Editing an antibody against an Alicyclobacillus FeS cluster biogenesis protein

The target is an FeS cluster biogenesis domain-containing protein from Alicyclobacillus: MMMMLLTERCSHQLSKVQLAKDSYIRLSAEYEGGGCGCSVAVQMKVDERISEDECSVANGISFLMDKHSQAVLGDSVFELDFKDHLGYVLKTPNETLAYGIRLEQ

The starting antibody Fv, with its heavy and light chains each numbered sequentially, is: VH: EVQLVESGGGLVQPGGSLRLSCAASGYISRRSSINWVRQAPGKGLEWVGDILLNAGFTNYNQNFKDRFTISRDKSKNTAYLQMNSLRAEDTAVYYCARTGGPTPDIEFELYWGQGTLVTVSS VL: DIQMTQSPSSLSASVGDRVTITCRASESISSNEINKLNWFQQKPGKAPKLLIYSASTLLSGVPSRFSGSGSGTDFTLTISSLQPEDFATYYCHQSKSKTGAFGQGTKVEIK

Predicted starting complex, target first:
Amino acid sequence: MMMMLLTERCSHQLSKVQLAKDSYIRLSAEYEGGGCGCSVAVQMKVDERISEDECSVANGISFLMDKHSQAVLGDSVFELDFKDHLGYVLKTPNETLAYGIRLEQ
Amino acid sequence: EVQLVESGGGLVQPGGSLRLSCAASGYISRRSSINWVRQAPGKGLEWVGDILLNAGFTNYNQNFKDRFTISRDKSKNTAYLQMNSLRAEDTAVYYCARTGGPTPDIEFELYWGQGTLVTVSS
Amino acid sequence: DIQMTQSPSSLSASVGDRVTITCRASESISSNEINKLNWFQQKPGKAPKLLIYSASTLLSGVPSRFSGSGSGTDFTLTISSLQPEDFATYYCHQSKSKTGAFGQGTKVEIK
Repeated sequence: MMMMLLTERCSHQLSKVQLAKDSYIRLSAEYEGGGCGCSVAVQMKVDERISEDECSVANGISFLMDKHSQAVLGDSVFELDFKDHLGYVLKTPNETLAYGIRLEQ
Repeated sequence: EVQLVESGGGLVQPGGSLRLSCAASGYISRRSSINWVRQAPGKGLEWVGDILLNAGFTNYNQNFKDRFTISRDKSKNTAYLQMNSLRAEDTAVYYCARTGGPTPDIEFELYWGQGTLVTVSS
Repeated sequence: DIQMTQSPSSLSASVGDRVTITCRASESISSNEINKLNWFQQKPGKAPKLLIYSASTLLSGVPSRFSGSGSGTDFTLTISSLQPEDFATYYCHQSKSKTGAFGQGTKVEIK
């Protein structure tokens, strides 16, 4: 179960992106492993919804996560932030899950 | 503080099997993984594979994927390395290593266990 | 698979010397503009210890005489003034792919 929240910084950054009508932003997660650094990679991409997607709306923007990514990240309230030196940052209340995320169109 | 304790090493004959355990203590995050790394006597480090403790996804060094299996018991915060069809060249100290937990500044530490010796010999 | 090649395999040096160790990846190990290259130190009978991650970022508590540089496929670990506790074996490690994770190591010995 996914719930997305956006910080003011993130909302501002996303407002600069022209999204086509009925567009969604997909969060994709993969387990990379391999020692030091983040074990999980997260990507953001403009995409179409499929029937198995979890969907959450935040500030009028629809976010998707497929079953695989849900298994990697687990259920949570997710907060999407943006920082000039890090790009998009995905967090939960307890930890930062990923940083350096770029929105791909 | 994170601690890792390997166990299950010992002497085994060629063709035999052995299961190593890596018991982890401390905070378990969605990003926590256990890596298996081995070092043959007088040789360098060789990554064997890893597992994401929460979800159970695994990665393997291709050289081992047909003989070694990594698994976990999430309730015990323990990862396992099942080694089959063992050969003399598998003689090594086997380490487990855990990726550090989250930090406010996106810094990471890697915590290593003490290692457990596996000897494959007639 | 990504092959990691270190050079030299060993070296002899004196306290105070500048030591340079190189690591070459068979293909780029950058991901999202981050170089997935780490440096470890290992002393005999001990587990390895992380020194540098993301090619150039020193782990907290690592002395500033250690530095890392490079990008893409070619990376360097430098010890600016070798200390007695720095005599050890050094490994580069790539974390972009699942295999070929460590270089073969560079042993730094007292001259």

All structures and changes in binding described here are computed predictions, not laboratory observations.

Trial 1. How does heavy F57K/L110K compare with the starting design, the first baseline?

Prediction: It ranks far worse. In the baseline, heavy Phe57 in CDR-H2 rests against target Tyr31, His68, Ala71 and Val72, and heavy Leu110 in CDR-H3 lies against target Cys36. The variant has no reliable bound structure. Putting charged lysines at largely nonpolar contacts is probably costly, though either edit could be responsible. Neither is kept.

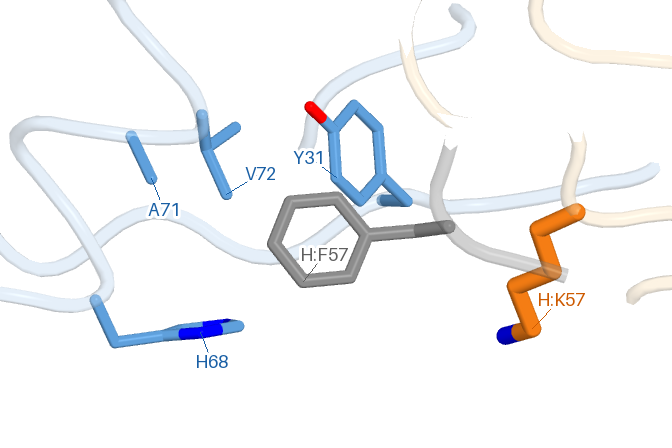
Heavy F57K beside target Tyr31, His68, Ala71 and Val72, with the old side chain gray, the new one orange and target residues blue. These views use one predicted model apiece and draw its polar contacts as dashes; the text counts only contacts that most of the models share.

Trial 2. What comes of heavy F108L with light G100P?

Prediction: The pair ranks better and becomes the baseline. In CDR-H3, heavy Phe108 touched target Gly37 and Cys38, whereas Leu108 sits against Cys36 and Gly37. Light position 100 in CDR-L3 has no lasting target contact as either residue. Elsewhere, heavy Asn35 moves its hydrogen bond from the backbone of target Gly35 to that of Gly34, and light Glu33 loses a salt bridge to target Arg102. Leucine may fit this glycine-rich loop more closely, but the effects of the edits are not separated.

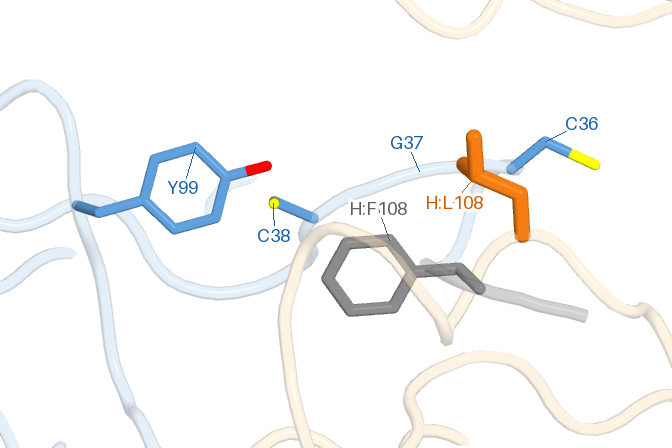
Heavy F108L with target Cys36, Gly37, Cys38 and Tyr99.

Trial 3. How does heavy L52I/D105S fare?

Prediction: It ranks far worse, and the baseline stands. Heavy Leu52 in CDR-H2 nestles against target Tyr31 and Val40, while heavy Asp105 in CDR-H3 touches target Tyr99. The variant cannot be placed on the target with confidence. Isoleucine branches nearer the backbone than leucine and may fit poorly, or the shorter serine may give up a useful contact.

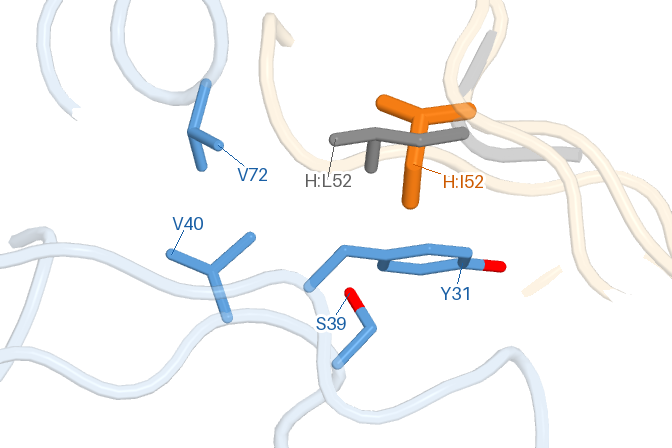
Heavy L52I overlaid on the baseline's pose, with target Tyr31, Ser39, Val40 and Val72.

Trial 4. What is the effect of heavy N54R with light P100G?

Prediction: The ranking is about level, so the baseline keeps heavy Asn54 and light Pro100. Neither asparagine nor arginine at heavy 54 in CDR-H2 engages the target steadily, and the restored light Gly100 only grazes target Gly35. Heavy Asn35 and Asp50 lose some contact with the glycine-rich loop at no clear cost. This hints that heavy Leu108 mattered more than the proline in trial 2, although the added arginine clouds the comparison.

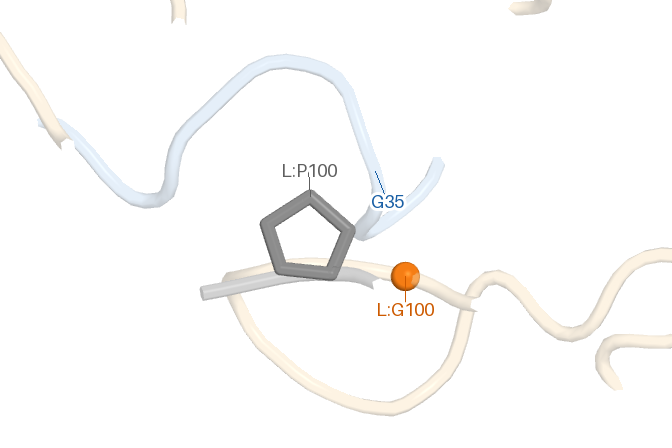
Light P100G near target Gly35.

Trial 5. Where does heavy A55M leave the design?

Prediction: Alone, this edit makes the design rank far worse, and it is dropped. Heavy Ala55 in CDR-H2 lies against Val72 in a target helix. With methionine, no dependable complex emerges. Both side chains are nonpolar, so the likely problem is size: a methyl group fits where a long chain may not.

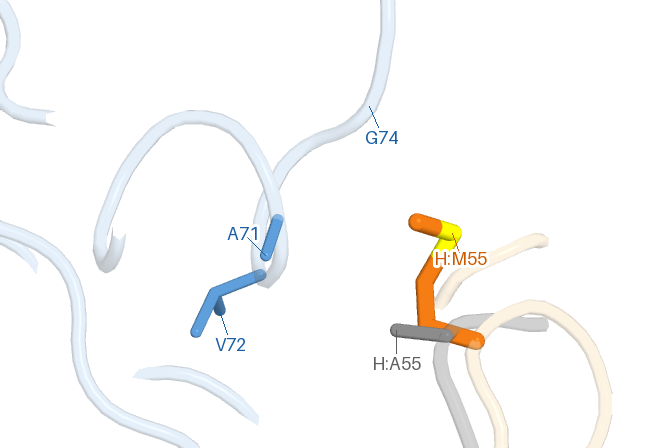
Heavy A55M with target Ala71, Val72 and Gly74.

Trial 6. What happens with heavy F57H/P102V?

Prediction: The variant ranks far worse and is set aside. Besides the contacts of heavy Phe57 with target Tyr31 and the helix, the baseline has a backbone-to-backbone hydrogen bond between heavy Pro102 in CDR-H3 and target Thr96. The variant's position on the target is uncertain. Histidine is smaller and more polar than phenylalanine, and removing proline may loosen the loop; either could contribute.

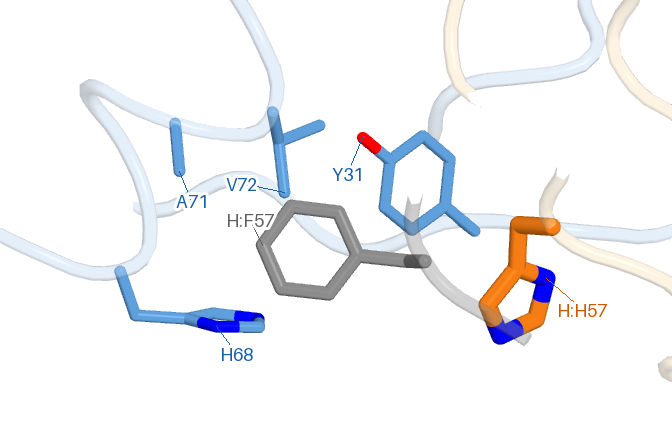
Heavy F57H with target Tyr31, His68, Ala71 and Val72.

Trial 7. How does heavy F57Y with light S97T compare?

Prediction: It ranks worse, leaving the baseline unchanged. Heavy Tyr57 keeps the packing partners of phenylalanine and adds a hydrogen bond to target His68. In CDR-L3, light Ser97 brushed target Glu32, but Thr97 makes no regular contact, and light Ser95 loses its hydrogen bond to the backbone of target Cys36. The cost may lie in that loop or in partly burying the tyrosine hydroxyl. An extra hydrogen bond does not ensure a better design.

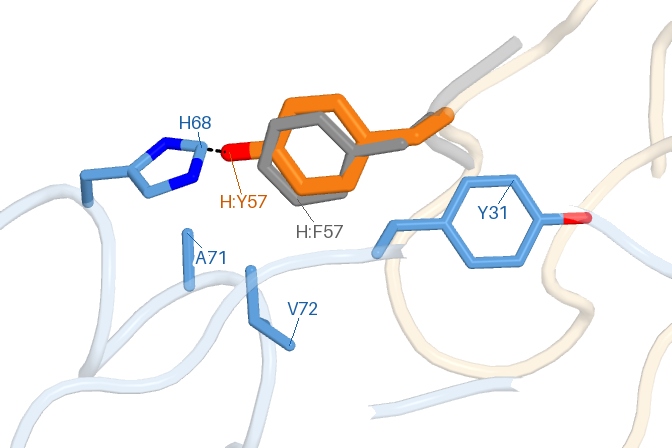
Heavy F57Y with target Tyr31, His68, Ala71 and Val72.

Trial 8. What does heavy P104A/E107F do?

Prediction: These CDR-H3 edits rank worse and are not carried forward. Heavy Pro104 lay across target Thr96, Leu97 and Tyr99, while Ala104 merely skims Thr96. Heavy Glu107 had no consistent contact, and Phe107 only just reaches target Gly37 and Cys38. Heavy Ala55 also loses target Val72, and heavy Thr99 its hydrogen bond to the backbone of target Gly34. The new aromatic ring seemingly offers little in return for the lost packing.

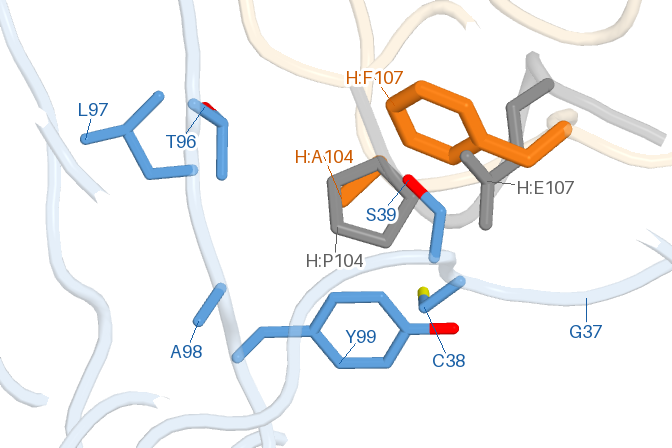
Heavy P104A/E107F with target Gly37, Cys38, Ser39, Thr96, Leu97, Ala98 and Tyr99.

Trial 9. How does heavy L110W rank?

Prediction: It ranks better, and heavy Trp110 joins the baseline. Leucine here had only a faint contact with target Cys36, and tryptophan has a similarly faint one with target Gly35. Elsewhere, heavy Arg31 gains a hydrogen bond to the backbone of target Gly37, while light Asn38 loses touch with Cys36. The gain belongs to this edit, but its direct contacts do not explain it.

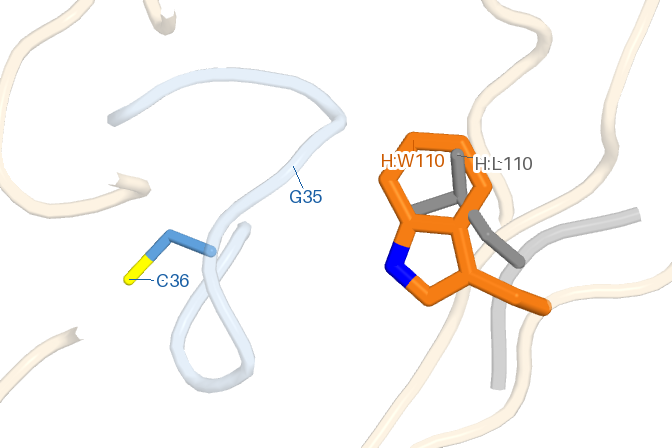
Heavy L110W near target Gly35 and Cys36.

Trial 10. What follows from heavy R30E with light K98W?

Prediction: The result ranks far worse, so both edits are discarded. Heavy Arg30 in CDR-H1 hydrogen-bonds to the backbone of target Leu73 and Asp75, touches Leu97, and bonds to Glu95 through its own backbone. Light Lys98 in CDR-L3 lies against target Glu32. No trustworthy binding arrangement is found for the variant. Glutamate may be repelled by the nearby acidic residues, and tryptophan puts a bulky neutral ring where a positive charge faced Glu32.

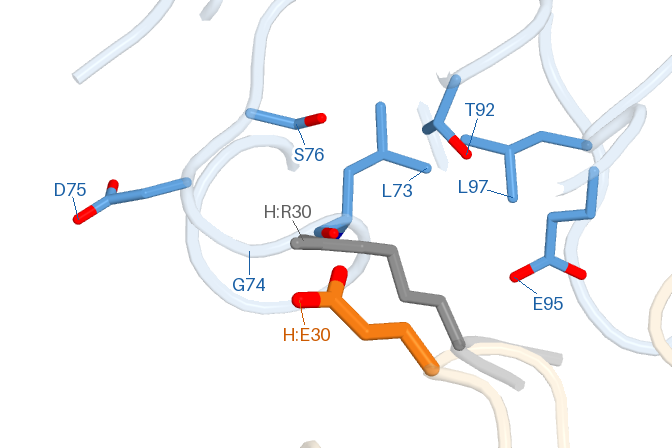
Heavy R30E overlaid on the baseline's pose, with target Leu73, Gly74, Asp75, Ser76, Thr92, Glu95 and Leu97.

Trial 11. And what about heavy R30I?

Prediction: It ranks about the same, and arginine stays. Heavy Ile30 gives up the hydrogen bonds to target Leu73 and Asp75, but keeps the backbone bond to Glu95 and packs against Leu73, Glu95 and Leu97. Nonpolar contact apparently makes up for the lost polar bonds. A positive charge is therefore not required here, and its absence alone is unlikely to explain trial 10.

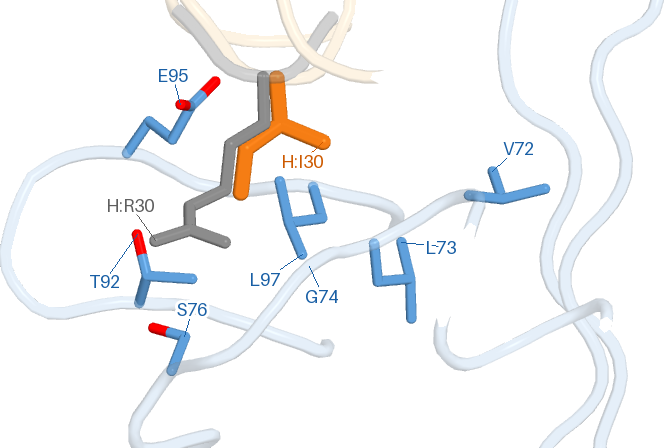
Heavy R30I with target Val72, Leu73, Gly74, Ser76, Thr92, Glu95 and Leu97.

Trial 12. What difference does heavy I51F make?

Prediction: The design ranks far worse, and isoleucine is retained. Heavy Ile51 in CDR-H2 hardly meets target Tyr31, yet with phenylalanine the complex has no well-defined arrangement. So light a contact cannot account for this. The larger ring may instead disturb the antibody's own packing and displace the neighbouring heavy Asp50 and Leu52, which both engage Tyr31.

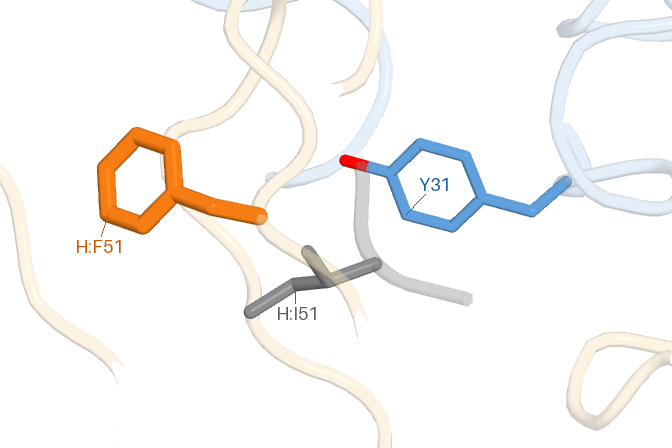
Heavy I51F near target Tyr31.

Trial 13. How does heavy N35G/F57L perform?

Prediction: It ranks worse and does not replace the baseline. Heavy Asn35 in CDR-H1 touched target Gly34 and hydrogen-bonded to its backbone; glycine, lacking a side chain, keeps neither interaction. Heavy Leu57 still reaches target Tyr31 and Val72 but no longer His68 or Ala71. Heavy Ser33 also trades its hydrogen bond to Tyr31 for simple packing. Both edits thin the interface, so either may share in the decline.

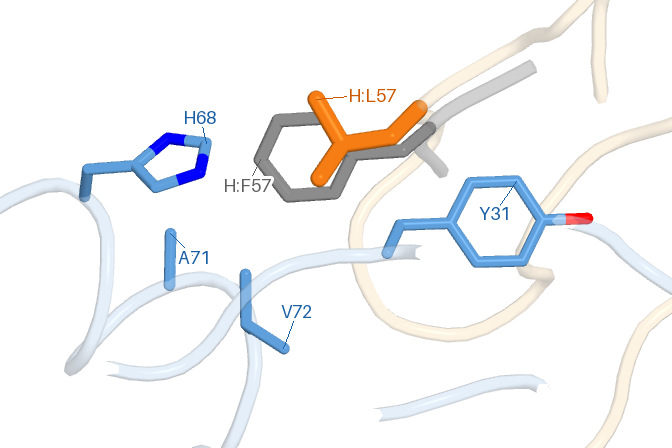
Heavy F57L with target Tyr31, His68, Ala71 and Val72.

Trial 14. What results from heavy R31L with light S31K?

Prediction: This variant ranks better and is the new baseline. In CDR-H1, heavy Arg31 hydrogen-bonded to the backbone of target Gly37 and touched Leu97. Heavy Leu31 packs against Val40 and Leu97, and its backbone bonds to target Ser39. In CDR-L1, light Ser31 had no stable contact, whereas Lys31 forms a salt bridge with target Glu32. Heavy Arg30 also gains a salt bridge to target Glu95. Leucine suits nonpolar neighbours and lysine an acidic one, so either or both may be helping.

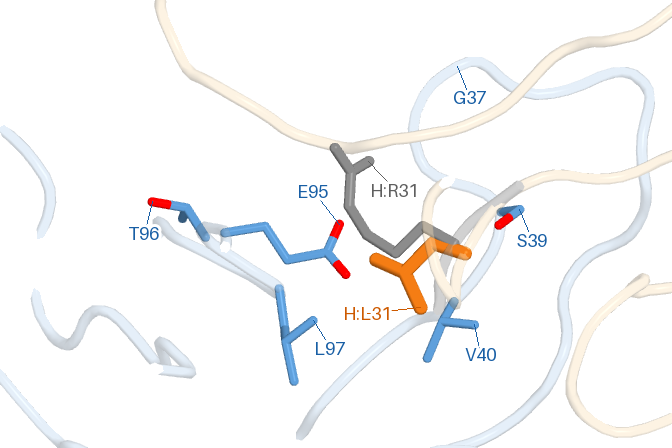
Heavy R31L with target Gly37, Ser39, Val40, Glu95, Thr96 and Leu97.

Trial 15. How does heavy W110M compare?

Prediction: There is no clear change in rank, and tryptophan remains. Heavy Trp110 grazes target Gly34 and Gly35, while Met110 grazes Cys36. An aromatic ring seems unnecessary here, and these marginal contacts do not reveal why tryptophan outranked leucine earlier.

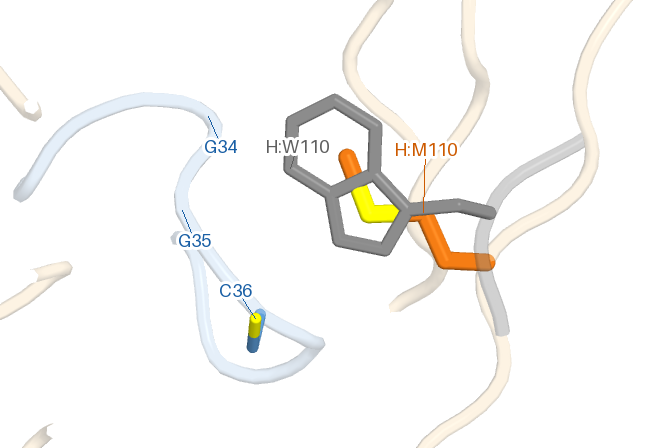
Heavy W110M near target Gly34, Gly35 and Cys36.

The best design overall comes from trial 14 and carries heavy R31L/F108L/L110W and light S31K/G100P. It ranks far better than the start, with moderate confidence in its predicted interface. Its sequence is: VH: EVQLVESGGGLVQPGGSLRLSCAASGYISRLSSINWVRQAPGKGLEWVGDILLNAGFTNYNQNFKDRFTISRDKSKNTAYLQMNSLRAEDTAVYYCARTGGPTPDIELEWYWGQGTLVTVSS VL: DIQMTQSPSSLSASVGDRVTITCRASESISKNEINKLNWFQQKPGKAPKLLIYSASTLLSGVPSRFSGSGSGTDFTLTISSLQPEDFATYYCHQSKSKTPAFGQGTKVEIK

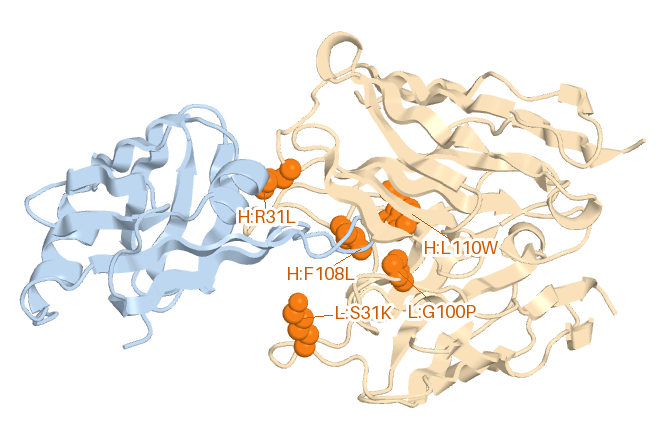
The whole final complex, with the target pale blue, the antibody pale orange and the side chains that differ from the start as orange spheres.

The predictions favor a binder that covers the target's nonpolar patches with closely fitting side chains. Against target Tyr31 and the helix bearing His68, Ala71 and Val72, that means heavy Phe57, Leu52 and the small Ala55, with heavy Ser33 and Asp50 hydrogen-bonding to Tyr31. Every variant replacing Phe57 ranks lower, though each also carries another edit. Heavy Leu31 covers target Val40 and Leu97, and heavy Pro104 covers Tyr99.

The target's glycine-rich loop offers mainly backbone, which suits the short polar side chains of heavy Asn35, Asp50 and Thr99, all bonded to Gly34. Heavy Leu108 lies against Cys36 and Gly37, and heavy 110 takes tryptophan or methionine about equally. The target's acidic residues pair with positive ones: Glu32 with light Lys31, Glu30 with light Lys98, and Glu95 with heavy Arg30, although isoleucine serves about as well there.

The clearest changes to avoid are methionine at heavy 55 and phenylalanine at heavy 51, each a bulkier residue that is costly by itself. With less certainty, since the edits came in pairs, the predictions also disfavor lysine on the nonpolar contacts, an acidic side chain at heavy 30, and removing the side chains of heavy Asn35 or Pro104.